Target, the sublancin immunity protein SunI-like PH domain-containing protein from Bacillaceae: MDVKVKENGDTITIKWLLSKIEIPKKDIVNVYEASEYGGDSSVTHRIGQPYARADRVIIETNEDKYLINTNNGARILEILRKSN

Starting binder, a nanobody: QVQLQESGGGLVQPGGSLRLSCAASGSISDAILIGWYRQAPGKQREPVAISILVDSTRYAEPVKGRFTISRDNAQNKVYLQMNSLKPEDTAVYYCWLTSNRGFRQSWGQGTQVTVSS

This is the structural model for those sequences.
């Protein structure tokens, strides 16, 4: 079961398994794909299975750094960049 | 935020065994991911063994069949049983979890495991 990302008005909703978070679009300062494997300790939130040979999408806000492990990185980046 | 503290590291000969323990300051029943990472000198921290929603586990390929993760939800502890240890297992081992309240992750301070004759 992969991470799901949706745009809902002024927020981005990220769901995985039994949990979700909402990030206000205005709080997002940067979105990019991470190219290196590792347990980056500067990441505050981690969504998705860290073992997958998967895309790694980073969302930076002023306060937090979110890492999404997903098989659909290109689509998720599209959603995030369109809303940014 | 849950605080995590590892114990059980040490020096062991190749072929030996160690059991790592991780004590959590709060309930681990609600963790989405809980498990163990390790970091060898000069390398990135990497996942070793991860428990997903209490009933699914994943292991890094080099440790499959040798390492076993387990949890004790009543005592808020997670364990890593490490058998047939090799010099390549030498690393600092970190306990780690992600909360079901917004996916915030927490790390322990780490415990050194050294496998050497």
């Amino acid at each position: 079961m992969d991470v799901k990302v949706k745009e809902n008005g002024d927020t981005i909703t990220i769901k995985w398994l039994l949990s979700k978070i909402e990030i206000p679009k205005k709080d997002i300062v940067n979105v990019y794909e991470a190219s290196e494997y590792g347990g980056d300790s500067s990441v505050t939130h981690r969504i998705g299975q860290p073992y997958a040979r998967a895309d790694r999408v980073i969302i930076e806000t002023n306060e937090d750094k979110y890492l999404i492990n997903t098989n659909n990185g290109a689509r998720i980046l599209e959603i995030l960049r369109k809303s940014n | 935020q849950v605080q995590l503290q590892e114990s059980g590291g040490g020096l062991v000969q190749p072929g030996g065994s160690l059991r790592l323990s991780c004590a959590a300051s709060g309930s681990i029943s609600d963790a989405i991911l809980i498990g163990w990472y390790r970091q060898a000198p000069g390398k990135q921290r990497e996942p070793v063994a991860i428990s997903i929603l209490v009933d699914s586990t994943r292991y890094a390929e080099p440790v499959k069949g040798r390492f076993t993760i387990s949890r004790d939800n009543a005592q808020n502890k997670v364990y890593l049983q490490m058998n047939s240890l090799k010099p390549e297992d030498t690393a600092v081992y970190y306990c780690w979890l992600t909360s079901n309240r917004g996916f915030r992750q927490s790390w322990g301070q780490g415990t050194q495991v050294t496998v050497s004759s």

The site spanned target strand residues, including W16, S19 to I21, H45 to I47 and D64, and loop residues such as L17, T44 and Q49 to Y51. The binder's CDR3 lay along target V43 to I47, while CDR1 and CDR2 met target W16, L17 and Q49 to Y51. Numbering runs sequentially along each chain, not by an antibody scheme. Every structure and binding outcome here was computed, not measured.

## Round 1

R58->Q/N100->S/Q105->E altered three binder contacts: R58 lay against target Y51, N100 made a backbone hydrogen bond to target S19, and Q105 hydrogen-bonded to target V43, T44 and R46. The variant was predicted to bind far worse than the starting baseline. No reliable pose emerged, leaving the cause unclear.

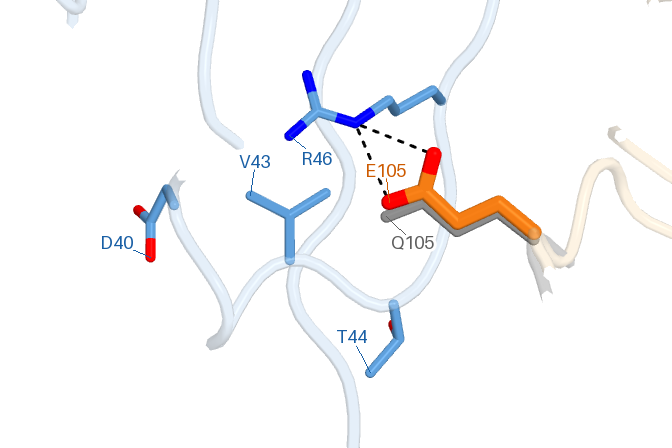
Q105->E near target V43, T44 and R46, with the old side chain gray, the new one orange and target residues blue. Only one of the repeated predictions is pictured each time, with dashes for its possible hydrogen bonds; the text counts only contacts that most of the models share.

## Round 2

In L33->G/L53->V/R104->Y, the old leucines touched target W16 and P50 (L33) and L17 (L53), while R104 formed a salt bridge with target D64. Predicted binding was far worse, with no dependable pose. Shrinking two hydrophobic side chains and removing a charge could each have contributed.

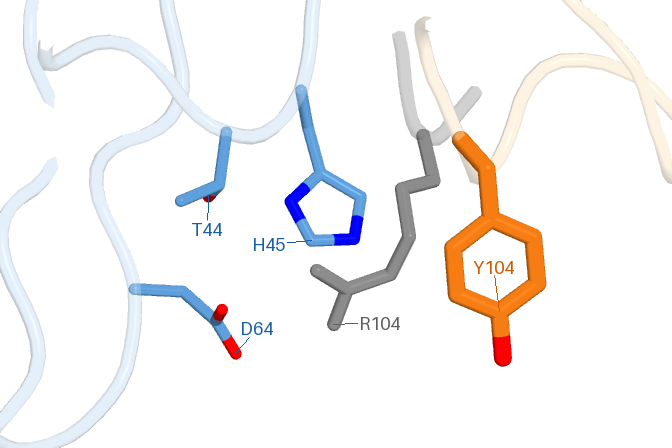
R104->Y, overlaid on the earlier pose, near target T44, H45 and D64.

## Round 3

R58->L/N100->R/Q105->D revisited the binder residues facing target Y51, S19 and V43, T44 and R46, respectively. This design was predicted to bind better and became the baseline.

L58 covered target P50 as well as Y51, and R100 kept the bond to target S19. D105 retained the backbone pairing with target T44, packed along T44 to R46 and formed a salt bridge with R46. Both the nonpolar cover and the charge pairing plausibly helped, though neither was tested alone.

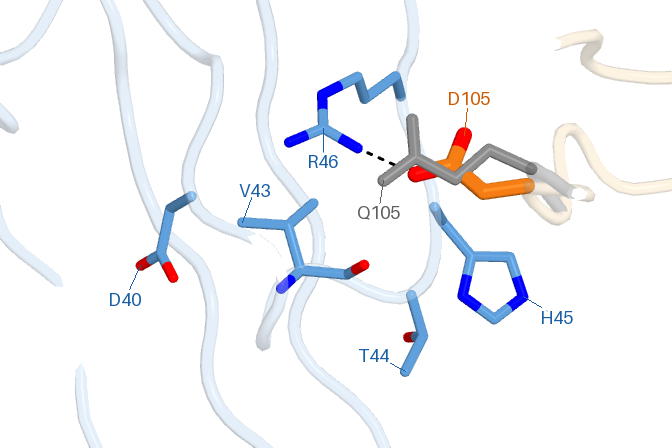
Q105->D beside target V43, T44, H45 and R46.

## Round 4

G102->Y replaced a glycine that only grazed target I21 and H45. The change was predicted to worsen binding. The ring made no firmer contact, and binder L53 lost target L17. Aromatic bulk apparently had nothing to fill here, but the contacts do not fully explain the decline.

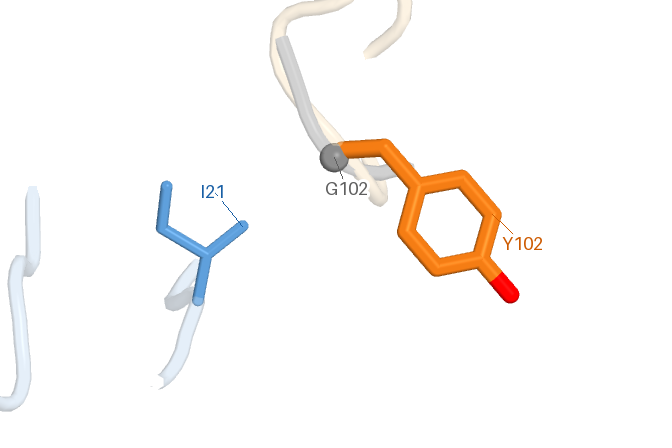
G102->Y near target I21.

## Round 5

Before I32->M/T98->S/D105->T, binder I32 touched target W16 and L17, while T98 and D105 both met target R46. The result was predicted to bind worse. M32 kept its contacts and S98 hydrogen-bonded to the target R46 backbone, but neutral T105 could not form the salt bridge, a likely cost.

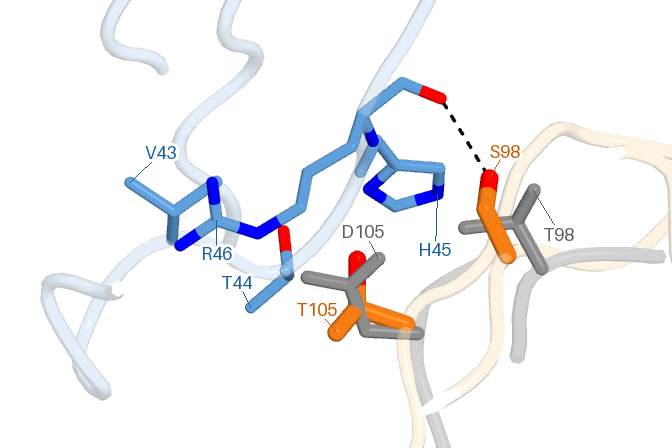
D105->T and T98->S along target V43 to R46.

## Round 6

I32->D/L33->F/F103->V changed two binder residues on target W16, plus F103, which nestled among target W16, S19, K20, I21 and I47 and paired backbones with R46. Binding was predicted to be far worse. The pose shifted: F33 touched target W16 and L17, but D32 had no stable partner and V103 merely brushed target H45. Valine was probably too small for the pocket, and aspartate ill-suited to a greasy patch.

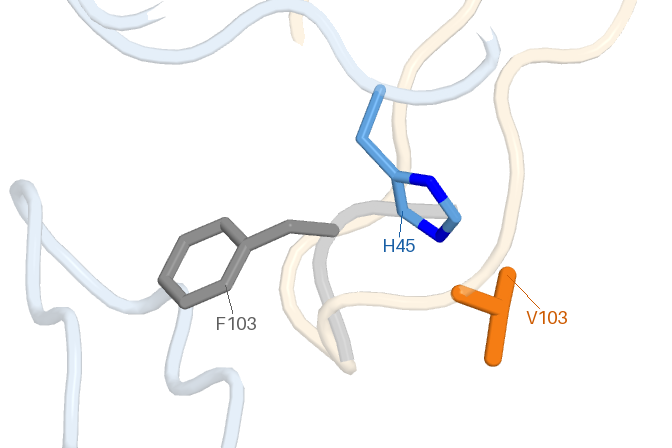
F103->V near target H45, with the old binder overlaid on the new pose.

## Round 7

I52->L/F103->W/R104->H involved the binder's contact with target Q49, its pocket-filling ring and its salt bridge to target D64. This combination was predicted to bind worse. L52 stayed on target Q49 and W103 additionally reached target I14 and K15, but H104 lost the salt bridge, which may have outweighed the extra packing.

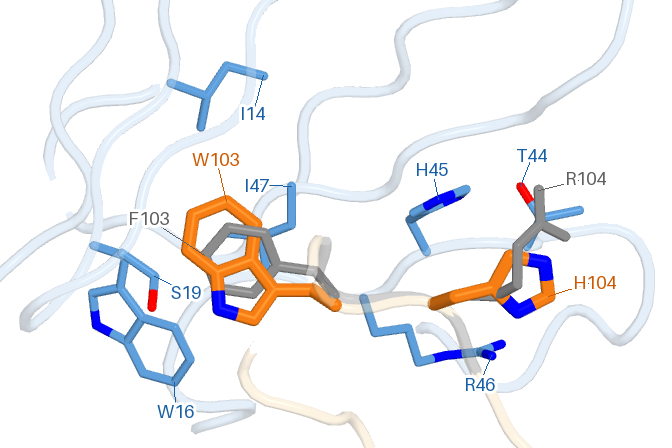
F103->W and R104->H among target I14, W16, S19, H45 and I47.

## Round 8

With L33->M/F103->N/D105->V, the residues replaced were those on target W16, in the pocket and paired with target R46. Worse binding was predicted. M33 added target P50, and N103 hydrogen-bonded to target S19 and R46 but lost W16 and K20. V105 packed without a salt bridge. The new bonds seemingly could not repay the missing ring and charge.

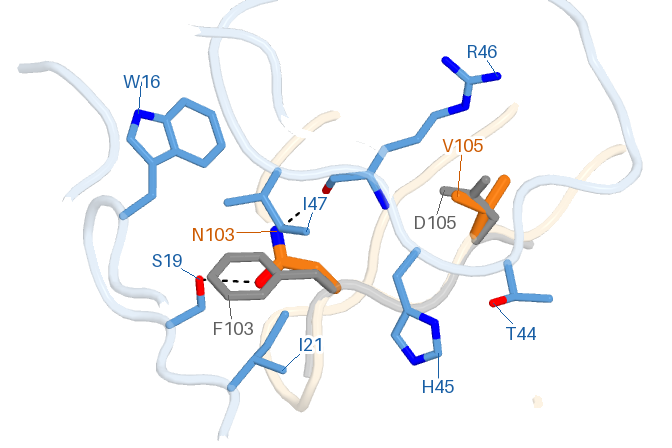
F103->N and D105->V near target W16, S19, I21, R46 and I47.

## Round 9

I52->D put a charge where CDR2 had rested against target Q49. It was predicted to bind better and joined the baseline. D52 only skimmed target L17 and Q49, while binder L33 gained target Q49 and binder L53 lost target L17. A small polar residue may suit this edge, though no new bond explained the gain.

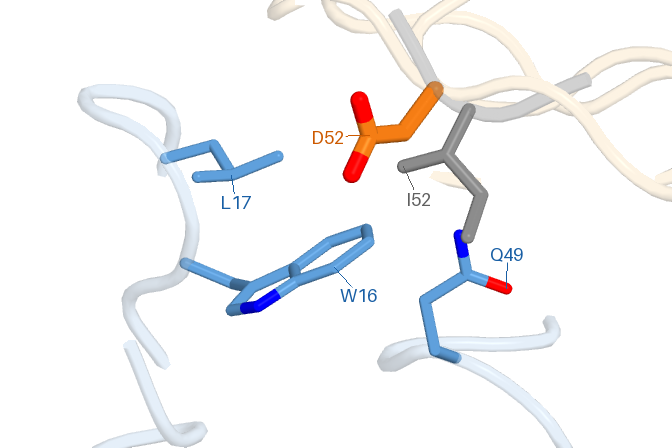
I52->D near target W16, L17 and Q49.

## Round 10

In I50->A/D52->E/F103->Y, binder I50 had lain on target P50, D52 near target L17 and Q49, and F103 in the pocket. The variant was predicted to bind far worse. E52 hydrogen-bonded to target Q49, and Y103 to the target W16 and S19 backbones, yet both A50 and binder L58 lost target P50. Uncovering that proline, or burying a hydroxyl, may have been costly.

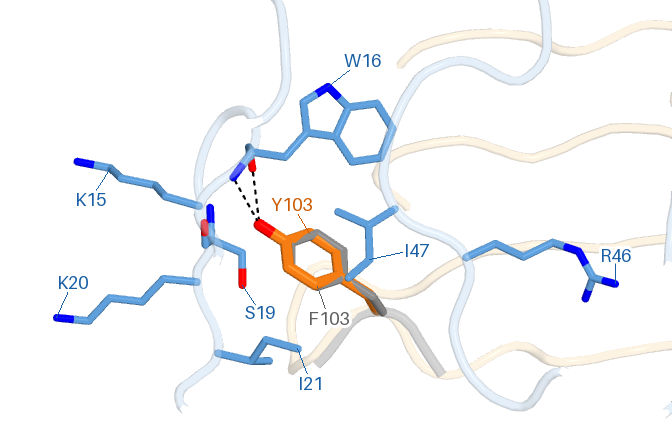
F103->Y among target W16, S19, K20, I21 and I47.

## Round 11

L33->F/S56->G/F103->P replaced a leucine on target W16 and Q49, a serine grazing target Q49, and the pocket's phenylalanine. Predicted binding became far worse, and the pose was uncertain. Proline lacks both an aromatic ring and a backbone NH, so it may have disrupted the packing and the pairing with target R46.

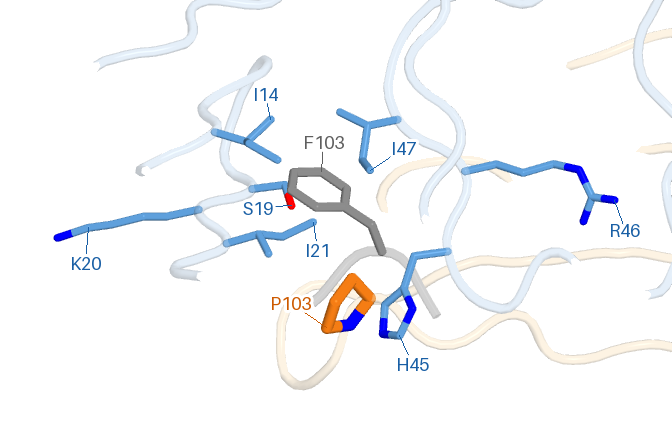
F103->P near target S19, I21, R46 and I47.

## Round 12

R104->S changed only the arginine that touched target H45 and paired with target D64. It was predicted to bind worse. S104 still touched target H45, pointing to the lost salt bridge as the likely cause, consistent with round 7.

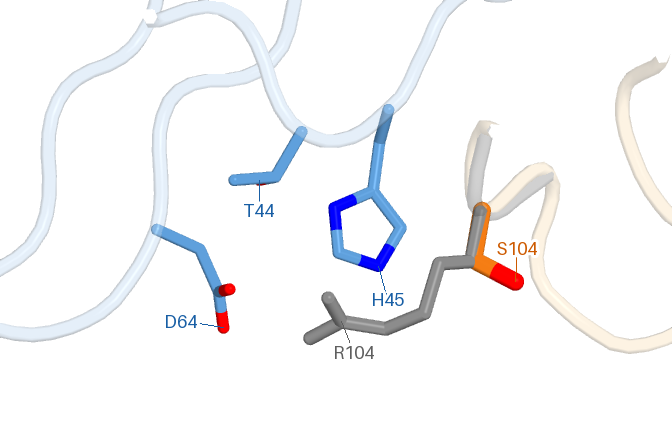
R104->S near target T44, H45 and D64.

## Round 13

For I50->V/S99->D/G102->E, binder I50 sat on target P50, S99 had no lasting contact, and G102 grazed target I21 and H45. The design was predicted to bind better, and all three substitutions were carried forward. V50 held target P50 and binder D52 settled against target L17. Neither new acid made a firm contact, so the gain remained largely unexplained.

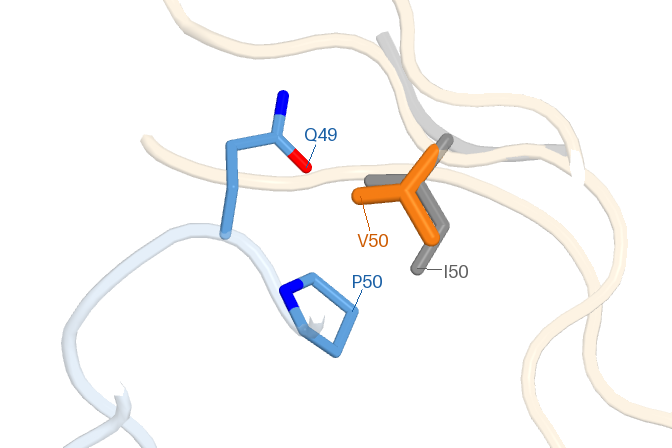
I50->V beside target Q49 and P50.

## Round 14

L58->Q/T98->R/D105->E altered the binder's cover over target P50 and Y51 and two of its contacts with target R46. Far worse binding was predicted, without a trustworthy pose. R98 may have repelled target R46. Q58 and E105 had also appeared together in round 1, casting suspicion on both without separating them.

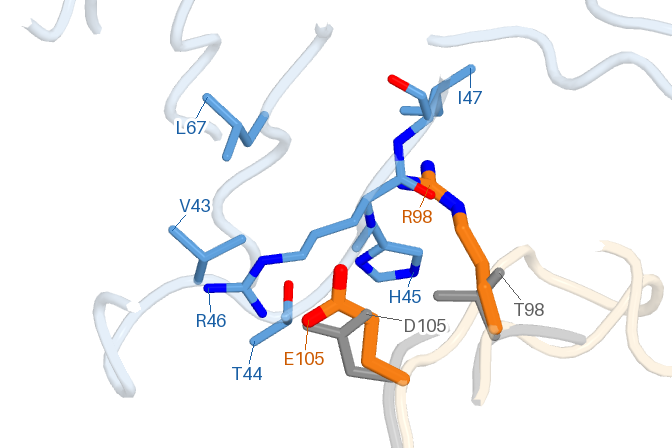
D105->E and T98->R, overlaid on the earlier pose, near target T44 to I47.

## Round 15

Ahead of D52->E/R101->Q/D105->H, binder D52 touched target L17, R101 brushed target K20 and I21, and D105 paired with target R46. This variant was predicted to bind far worse. No convincing pose was found, though losing the acid opposite target R46 was a plausible contributor.

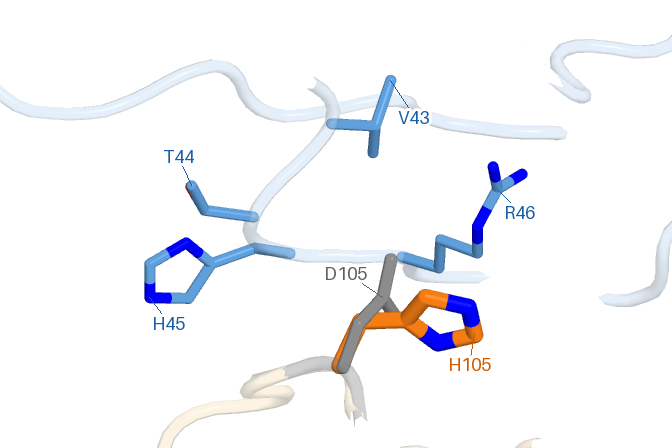
D105->H along target V43 to R46.

## Round 16

S51->D/E102->I/D105->K changed binder residues lightly touching target Q49 (S51) and I21 and H45 (E102), along with the partner of target R46. The prediction was for far worse binding, with the pose unresolved. Lysine opposite that arginine would likely turn attraction into repulsion.

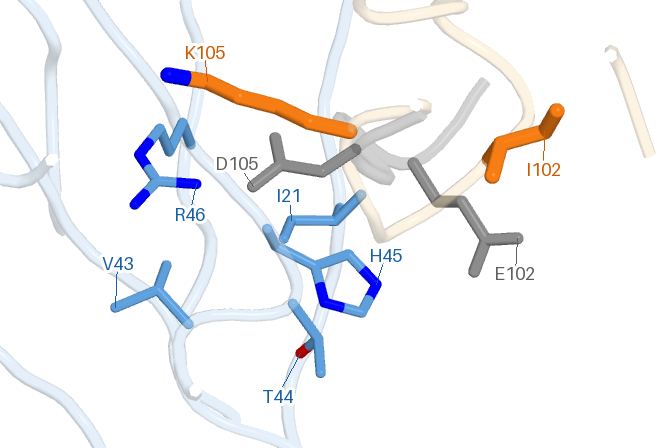
D105->K and E102->I, overlaid on the earlier pose, near target I21, H45 and R46.

## Round 17

D52->E/T57->R/F103->L replaced the aspartate on target L17, a threonine with no steady partner, and the pocket's ring. Binding was predicted to become far worse. E52 hydrogen-bonded to target Q49 and R57 stayed free. L103 lost target K20 and the backbone pairing with R46, and binder V50 left target P50. Hydrophobicity alone may not satisfy the pocket, although E52 was also suspect.

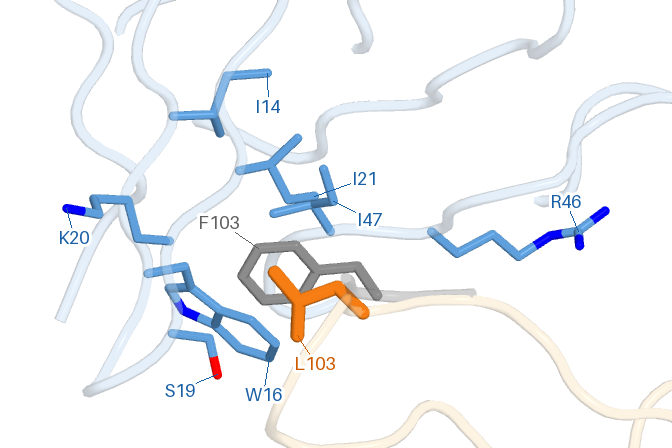
F103->L among target W16, S19, I21, R46 and I47.

## Round 18

In S51->D/T57->W/L58->Y, binder S51 had grazed target Q49, T57 had no stable contact, and L58 covered target P50 and Y51. The variant was predicted to bind about as well, so the baseline stayed. Each new residue kept its predecessor's role, and binder D52 gained a hydrogen bond to target Q49. This edge appeared tolerant.

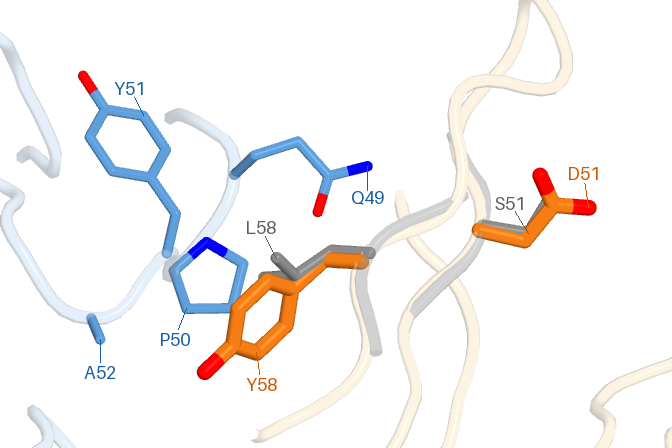
L58->Y and S51->D near target Q49, P50 and Y51.

## What the target wants

The best design came from round 13 and carried I50->V/I52->D/R58->L/S99->D/N100->R/G102->E/Q105->D. It was predicted to bind far better than the start, with a confidently modelled interface.

Final sequence: QVQLQESGGGLVQPGGSLRLSCAASGSISDAILIGWYRQAPGKQREPVAVSDLVDSTLYAEPVKGRFTISRDNAQNKVYLQMNSLKPEDTAVYYCWLTDRREFRDSWGQGTQVTVSS

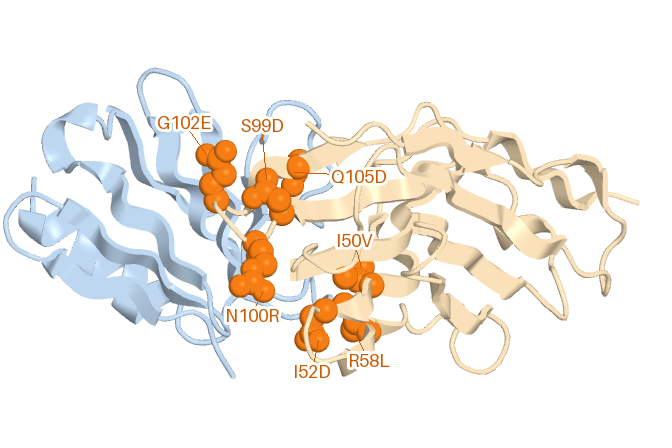
The final complex, with the target pale blue, the binder pale orange and side chains differing from the start as orange spheres.

The predictions favored a CDR3 paired backbone to backbone with target T44 and R46. They favored phenylalanine at binder 103, among target W16, I21 and I47, and aspartate at 105, opposite target R46, although both positions were only changed alongside others. Arginine at binder 104 beat serine, even though its salt bridge to target D64 was absent from the final model.

Around this core, they favored hydrophobic residues at binder 32 and 33 over target W16, valine at 50 and leucine or tyrosine at 58 over target P50, and aspartate at 52. They argued against tyrosine at binder 102, stripping away nonpolar cover, placing positive charge beside target R46, and trading the pocket's phenylalanine for extra hydrogen bonds.